Designing a minibinder for a helix-turn-helix transcriptional regulator

The target is a helix-turn-helix transcriptional regulator from Gammaproteobacteria.

Target sequence: MQDYIGMRLREERERLGLSQAALGEIGGVKKLTQLNYEKGERSPDSSYLCAISKFGADVQFIVTGIRTSEALNADEQELLTLFRKAPLAVKAAALAALTAGSSSNASISVSGQGNRVAGRDFNENKK

Starting binder sequence: SDLERIEELLEQLESASSEEEMVRIMKEILRALRRRMKGRPEDIRMLVSRIERLFENAEKDGSEEGLEDVARALRIFVRQARQ

Backbone model:
Amino acid sequence: MQDYIGMRLREERERLGLSQAALGEIGGVKKLTQLNYEKGERSPDSSYLCAISKFGADVQFIVTGIRTSEALNADEQELLTLFRKAPLAVKAAALAALTAGSSSNASISVSGQGNRVAGRDFNENKK
Amino acid sequence: SDLERIEELLEQLESASSEEEMVRIMKEILRALRRRMKGRPEDIRMLVSRIERLFENAEKDGSEEGLEDVARALRIFVRQARQ
Repeated sequence: MQDYIGMRLREERERLGLSQAALGEIGGVKKLTQLNYEKGERSPDSSYLCAISKFGADVQFIVTGIRTSEALNADEQELLTLFRKAPLAVKAAALAALTAGSSSNASISVSGQGNRVAGRDFNENKK
Repeated sequence: SDLERIEELLEQLESASSEEEMVRIMKEILRALRRRMKGRPEDIRMLVSRIERLFENAEKDGSEEGLEDVARALRIFVRQARQ
């Protein structure tokens, strides 16, 4: 029976750019223990997982293989930061603008194609 | 603010041209982080102490890789603390 937790732990450590010694220290274990975790010879406990999660390790992915969410790019992170701090009225206006812009883009794209293709059956004659 | 000062020090750390300069800047960052963590939950303060231990080990071993680990850990911790 293969231990995928150790493999995904190594993958997350490499994504963070940390050595085994460094991630071990953050998680409160020696380098050898970190190595044994990654080899699947020893299971990390909840205290270790809690500590590394605060350093950005995706513990859901390590334990389950399912990533928590897609990484946000810089623009998306800034948007969320601004949104979380905004007053309720500003939040509502921002959502309305995004909803209108999204519907308008989709409507322009679909309406342009739909009106020419699906609409009146008789129009088109250009075929 | 203390977080803005720490971020400035992290930029200086990225530009450091010698290990001596890196060590000096890291000590200043760690001192500032410990001050900022006063009154914070114990688990957060413990993480700063673990970065300090990582730094102490890197100094003791004379390890460039160890110092690079400290730099990465500091950047990660500060970014996570902003959230």

Every structure and every effect on binding described here is a prediction model's estimate, and none has been measured.

1. Q: What does Val23Ile, in the binder's second helix, do to the starting design? A: It is predicted to be harmless, with no real gain. Neither valine nor the slightly larger isoleucine keeps a steady contact with the target, so the extra carbon probably has nothing to offer the interface. The starting design remains the incumbent, the best design so far.

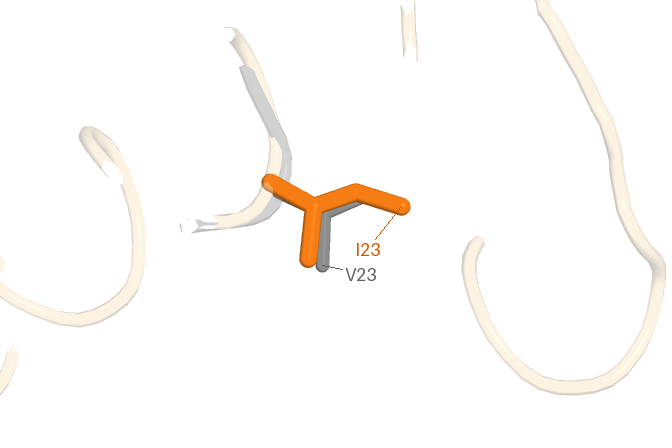
Val23Ile is shown with no target residue near enough to draw, in the close-up colours of gray for the old side chain, orange for the new and blue for the target. Each close-up shows one of several predicted models, with close polar atoms joined by dashes; the discussion ignores those that don't recur across predictions.

2. Q: How does the binder fare with Ile76Phe, in its fourth helix? A: Predicted affinity increases. Isoleucine lies against the target's Leu16, Leu18 and Phe55, and phenylalanine keeps Leu16 and Phe55 while giving up Leu18. Elsewhere, binder Gln80 now reaches target Lys54, and binder Asp43 loses its salt bridge to that lysine. A longer side chain may fit this hydrophobic patch better than one that branches close to the backbone. This mutant becomes the incumbent.

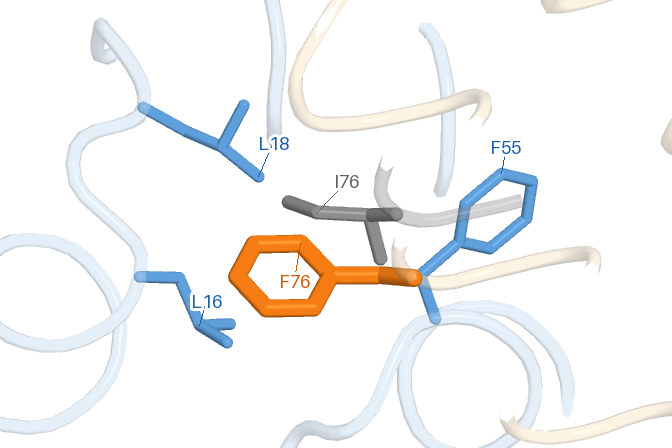
Ile76Phe is shown with the target's Leu16, Leu18 and Phe55.

3. Q: What follows from Gln80Glu, near the end of the fourth helix? A: The mutant is far less likely to bind, by the model. Glutamine rests on the target's Lys54, Phe55 and Gly56, whereas with glutamate the binder has no reliable placement. The two are nearly the same shape, so the new charge may be hard to accommodate in this version of the binder, though the contacts do not settle the cause. The incumbent stays.

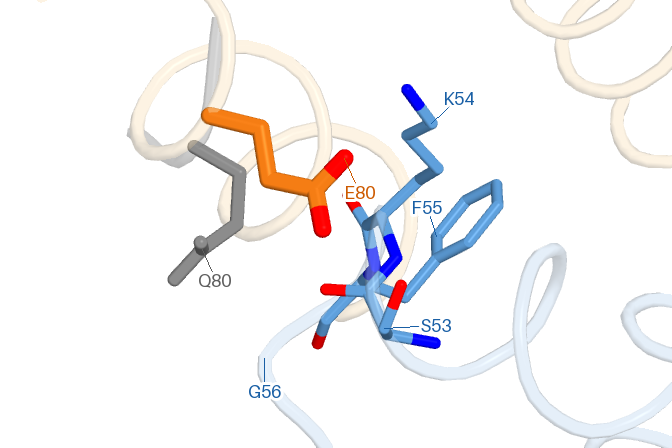
Gln80Glu, overlaid on the earlier design's pose, is shown with the target's Ser53, Lys54, Phe55 and Gly56.

4. Q: And Asp69Leu, earlier in the same helix? A: Predicted affinity is much lower. Aspartate hydrogen bonds to both the backbone and the side chain of target Ser19 and touches Ala22. Leucine's side chain cannot form hydrogen bonds, and the model no longer settles on a bound arrangement, which suggests that Asp69 anchors this edge of the interface. Aspartate is kept.

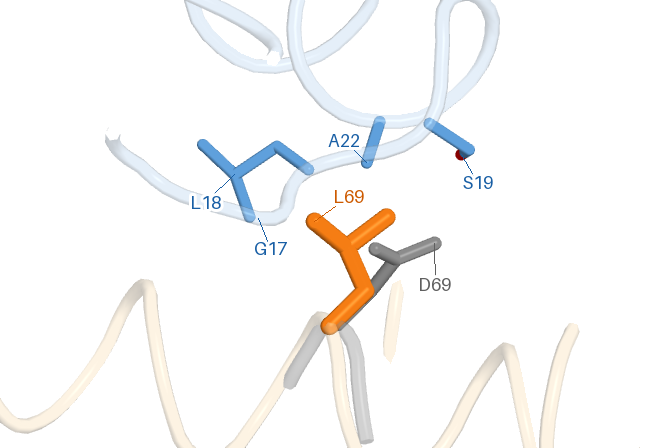
Asp69Leu, overlaid on the earlier design's pose, is shown with the target's Gly17, Leu18, Ser19 and Ala22.

5. Q: What happens when Phe76Met exchanges a ring for a flexible chain? A: Predicted affinity is about the same. Methionine meets the target's Leu16 and Phe55 just as phenylalanine does. The position therefore seems to call for hydrophobic reach more than for an aromatic ring. With nothing gained, the incumbent keeps Phe76.

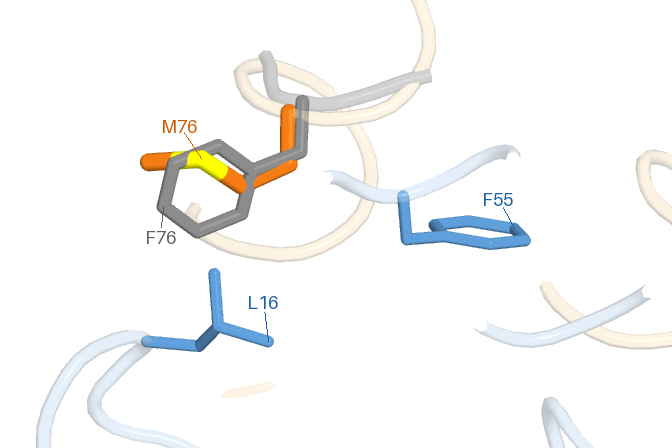
Phe76Met is shown with the target's Leu16 and Phe55.

6. Q: How does Leu47Phe, in the binder's third helix, turn out? A: It is predicted to be very harmful. Leucine nestles against the target's Ala51, Lys54 and Phe55, but with phenylalanine the complex cannot be modelled with confidence. Both residues are hydrophobic, so shape is the likelier problem: a wide, rigid ring may not fit where leucine does. Leu47 stays.

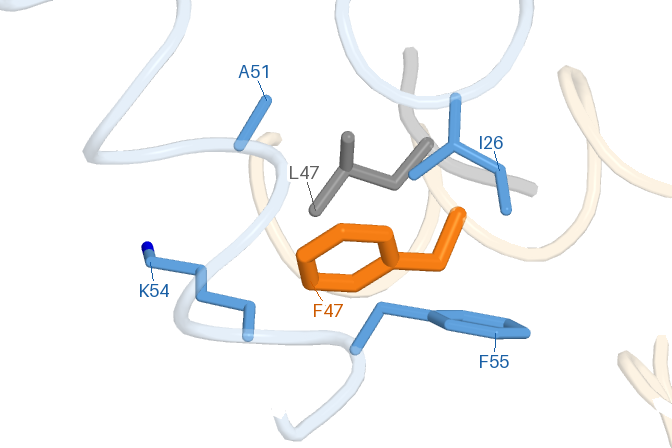
Leu47Phe is shown with the target's Ile26, Ala51, Lys54 and Phe55.

7. Q: What does the model make of Asp69Met? A: The mutant is a much poorer predicted binder. Methionine cannot replace aspartate's hydrogen bonds to target Ser19, and no dependable pose emerges. Since a flexible hydrophobic chain fares as badly as leucine, the missing polar group looks like the common cause. The incumbent is unchanged.

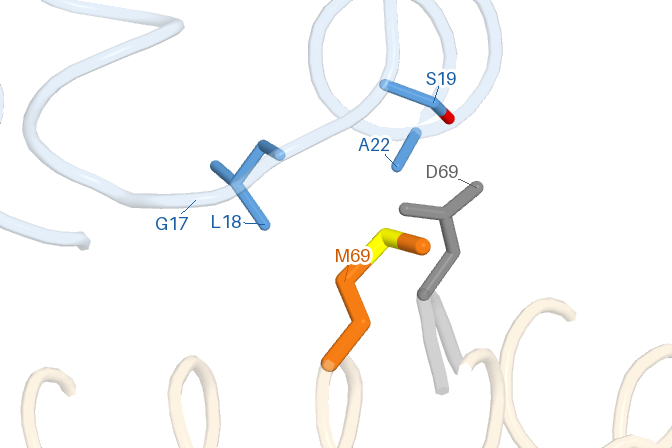
Asp69Met is shown with the target's Gly17, Leu18, Ser19 and Ala22.

8. Q: What is the effect of Ala81Asn, in the loop just after the fourth helix? A: It is predicted to be helpful. Alanine makes no lasting contact with the target, while asparagine hydrogen bonds to the backbone of target Lys54. A small amide suits an exposed backbone group, and this bond plausibly secures the rim of the interface. The new incumbent carries Phe76 and Asn81.

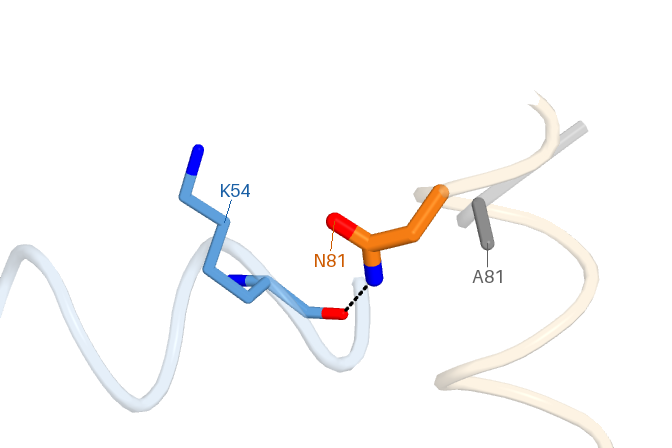
Ala81Asn is shown with the target's Lys54.

9. Q: What about the same exchange within the fourth helix, Ala73Asn? A: Predicted affinity decreases sharply. Alanine sits against target Phe55, and asparagine leaves the binder without a convincing position on the target. In these hydrophobic surroundings, an amide would probably shed water without finding hydrogen-bond partners to replace it. This substitution is dropped.

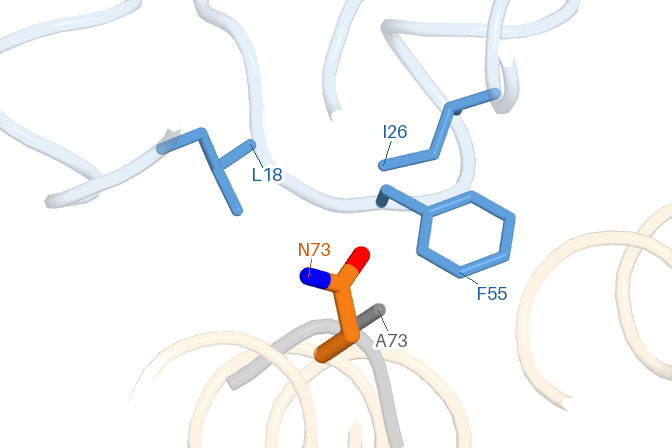
Ala73Asn is shown with the target's Leu18, Ile26 and Phe55.

10. Q: How do Asp69Leu and Phe76Trp fare together? A: By the model, this mutant is far less likely to bind. Leu69 touches the target's Leu18 and Ser19 but lacks aspartate's hydrogen bonds. Trp76 retains the contacts with target Leu16 and Phe55 and adds a hydrogen bond to the Leu16 backbone, while binder Arg50 loses its packing against target Glu25. Asp69Leu alone was very harmful in an earlier prediction and could account for the decline, so tryptophan's own effect is unknown. Neither substitution is kept.

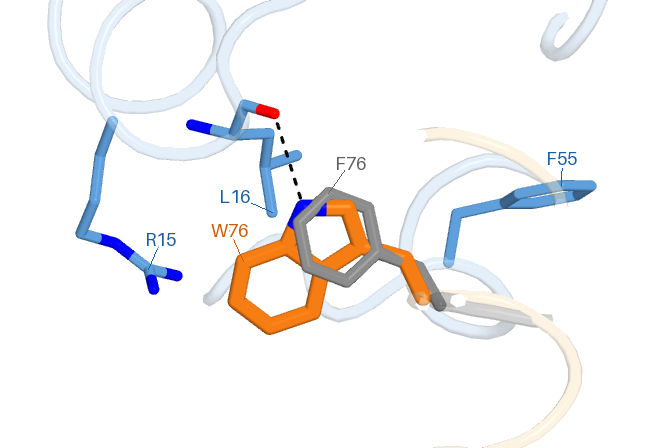
Phe76Trp is shown with the target's Arg15, Leu16 and Phe55.

11. Q: What comes of pairing Leu47Pro with Arg53Gly in the third helix? A: Predicted affinity is lower. Pro47 still meets the target's Lys54 and Phe55 but loses Ala51. Gly53 gives up arginine's salt bridge with target Glu25 and only grazes that residue, and binder Arg50 stops packing against it too. Proline and glycine also tend to destabilize helices. Either substitution could be responsible, and the incumbent stands.

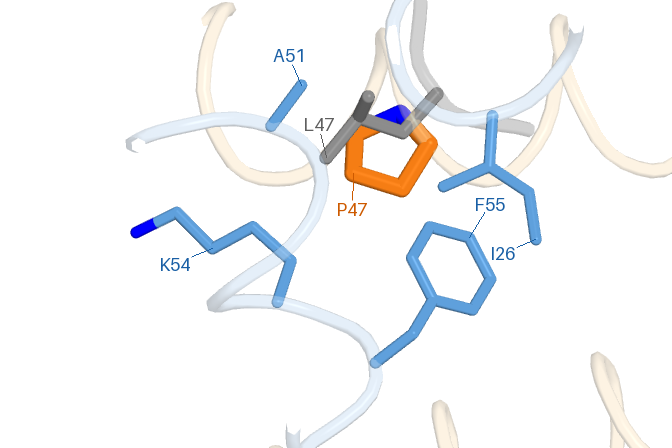
Leu47Pro is shown with the target's Ile26, Ala51, Lys54 and Phe55.

12. Q: How does the binder respond to Ala73Leu combined with Gln80Glu? A: The mutant is a better predicted binder. Where alanine touches only target Phe55, Leu73 also reaches Leu18 and Ile26, apparently filling a hydrophobic hollow. Glu80 lies on the target's Lys54, Phe55 and Gly56, as glutamine does. The added packing is an appealing explanation, but Ala73Leu is not tested alone, so neither substitution can take the credit. Gln80Glu was predicted to be very harmful in a binder lacking both Leu73 and Asn81, so its effect may depend on its neighbours. Both substitutions join the incumbent.

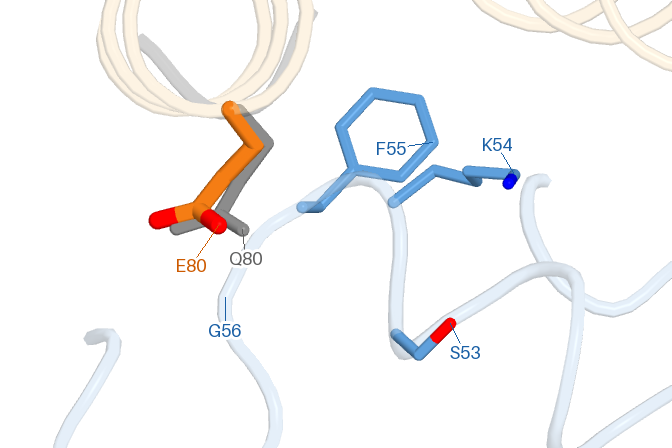
Gln80Glu is shown with the target's Ser53, Lys54, Phe55 and Gly56.

13. Q: What does Phe77Met do in the fourth helix? A: Predicted affinity decreases steeply. Both side chains touch target Phe55, so the contacts do not explain the loss. The ring may pack against that phenylalanine, or brace the binder's own helices, in a way methionine cannot. An exchange tolerated at binder position 76 is thus costly one residue along, and Phe77 stays.

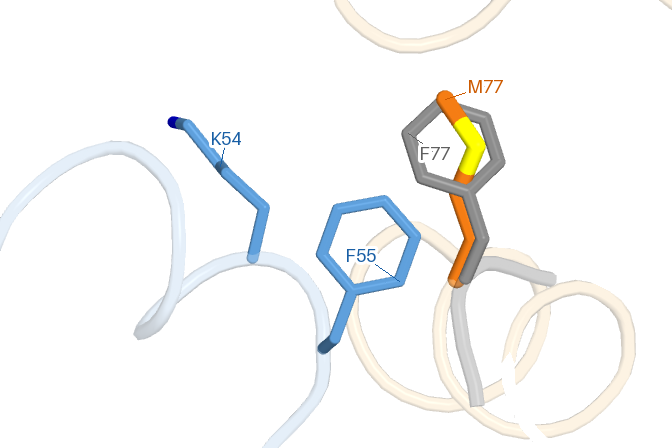
Phe77Met is shown with the target's Lys54 and Phe55.

14. Q: Where does Asp69His leave the design? A: It is less likely to bind, by the model. Histidine hydrogen bonds to the backbone of target Gly17 and lies against Leu18, Ser19 and Ala22, but the hydrogen bonds to Ser19 are gone. Its polarity may be why it does less predicted harm than leucine or methionine, yet the new bond does not appear to make up for the old ones. The incumbent keeps aspartate.

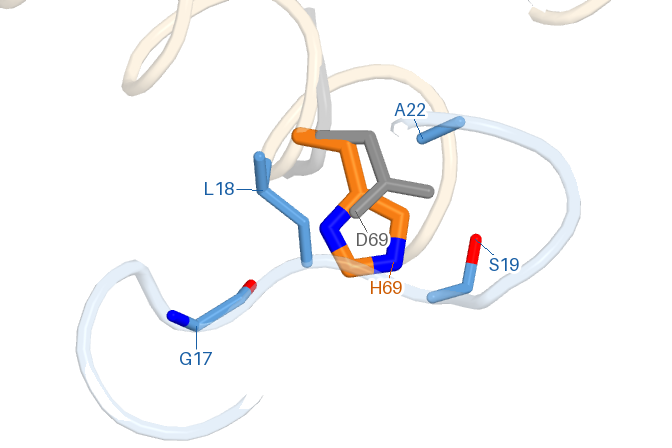
Asp69His is shown with the target's Gly17, Leu18, Ser19 and Ala22.

15. Q: What is the result of Leu73Arg? A: This substitution is predicted to be very harmful. Leucine sits among the target's Leu18, Ile26 and Phe55, and with arginine the model finds no trustworthy pose. Burying a long, charged side chain there is probably costly, in line with the result for polar asparagine. Leu73 remains.

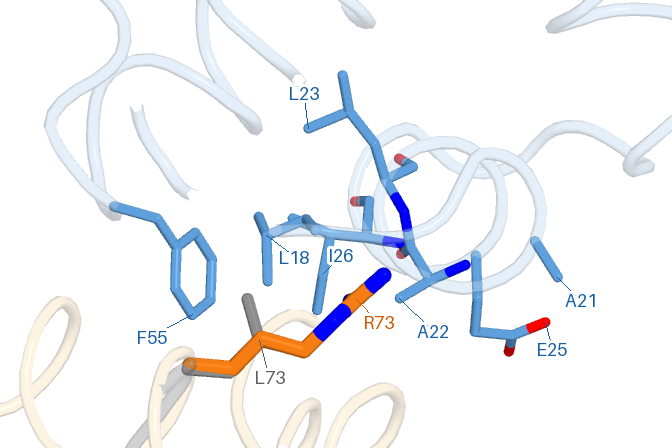
Leu73Arg, overlaid on the earlier design's pose, is shown with target residues including Leu18, Ala22, Ile26 and Phe55.

16. Q: What if Leu73Arg is accompanied by Glu80Leu? A: Predicted affinity is far lower than the incumbent's. There, Leu73 occupies the hydrophobic hollow and Glu80 rests on the target's Lys54, Phe55 and Gly56, but the mutant's placement is too uncertain to assign contacts. Arg73 alone is enough for a predicted loss this large, so we learn only that Leu80 does not rescue it. Both substitutions are discarded.

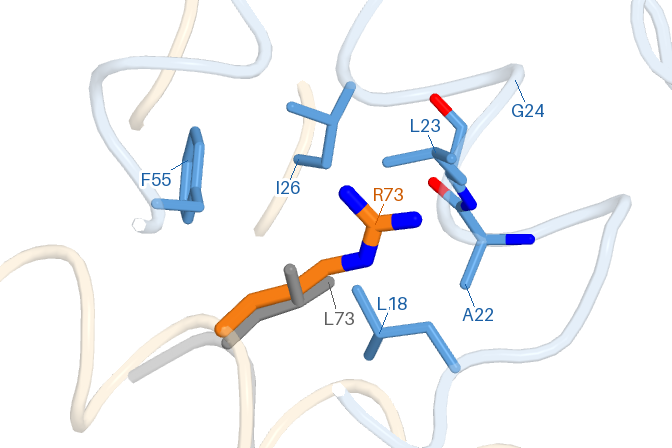
Leu73Arg, overlaid on the earlier design's pose, is shown with target residues including Leu18, Leu23, Ile26 and Phe55.

17. Q: How does Arg53Lys, in the third helix, compare with the incumbent? A: It is predicted to be harmless, though no improvement. Lysine lies along target Glu25 and forms a salt bridge with it, as arginine does. Either long, positively charged side chain seems able to serve this acidic partner. The incumbent retains Arg53.

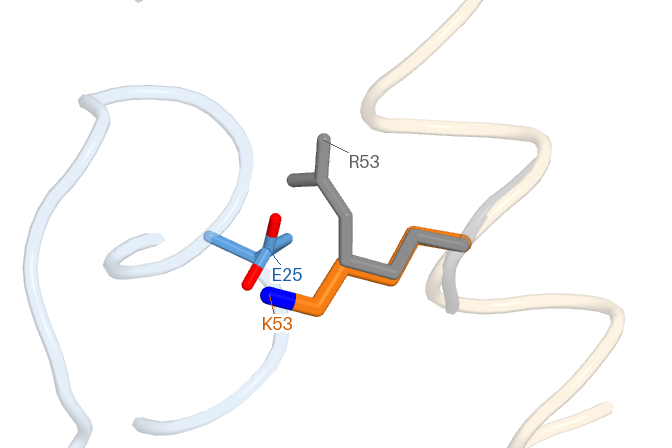
Arg53Lys is shown with the target's Glu25.

18. Q: What does Asp69Ser do to the design? A: The mutant is a poorer predicted binder. Serine only brushes the target's Leu18 and Ala22, and makes neither of aspartate's hydrogen bonds to Ser19. Polarity alone seems insufficient, and the site probably needs the reach and geometry of aspartate's carboxylate. Asp69 is kept.

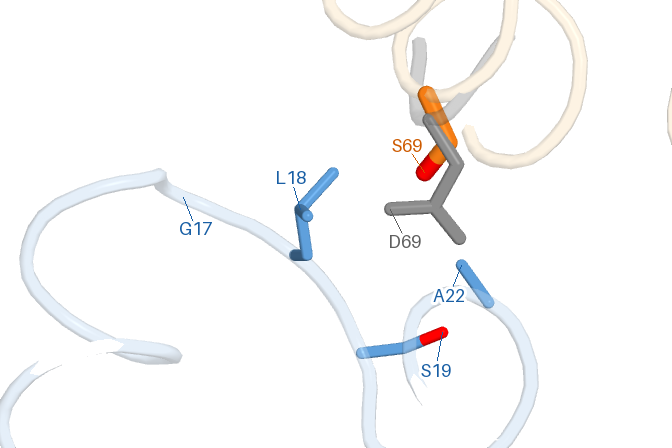
Asp69Ser is shown with the target's Gly17, Leu18, Ser19 and Ala22.

The best design overall is mutant 12, which carries Ala73Leu, Ile76Phe, Gln80Glu and Ala81Asn. It is a far better predicted binder than the starting design, and its interface is modelled with confidence.

Final binder sequence: SDLERIEELLEQLESASSEEEMVRIMKEILRALRRRMKGRPEDIRMLVSRIERLFENAEKDGSEEGLEDVARLLRFFVRENRQ

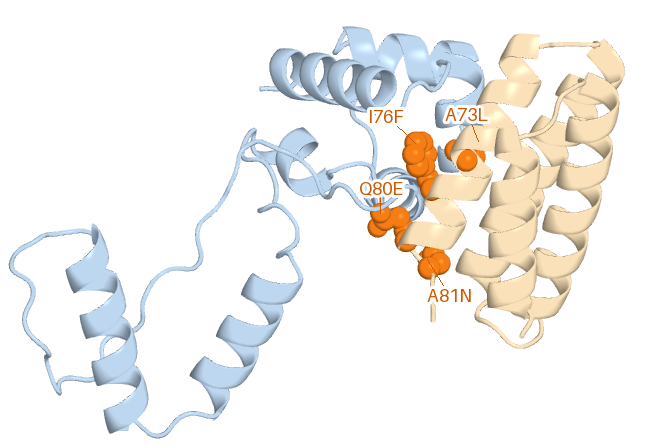
The whole final complex is shown with the target in pale blue, the binder in pale orange and the side chains that differ from the start as orange spheres.

For this target, the predictions favor a closely fitted hydrophobic centre around its Phe55, supplied by the binder's third and fourth helices. On the binder, that means leucine at 47, a nonpolar side chain such as leucine at 73, phenylalanine or methionine at 76, and phenylalanine at 77. Binder Ile51 and Leu54 add packing, though neither is varied here.

Around that centre, the predictions favor specific polar partners: binder Asp69 for target Ser19, arginine or lysine at binder position 53 for target Glu25, and binder Asn81 for the backbone of target Lys54. Binder Arg50 and Arg72, also unvaried, hydrogen bond to the target backbone at Ile26 and Gly17. Glutamate at binder position 80 is supported only alongside Leu73 and Asn81.

In the binder, the predictions argue against replacing Asp69, especially with a hydrophobic residue, and against a polar or charged side chain at 73, a bulky ring at 47, methionine at 77, or the pairing of proline at 47 with glycine at 53.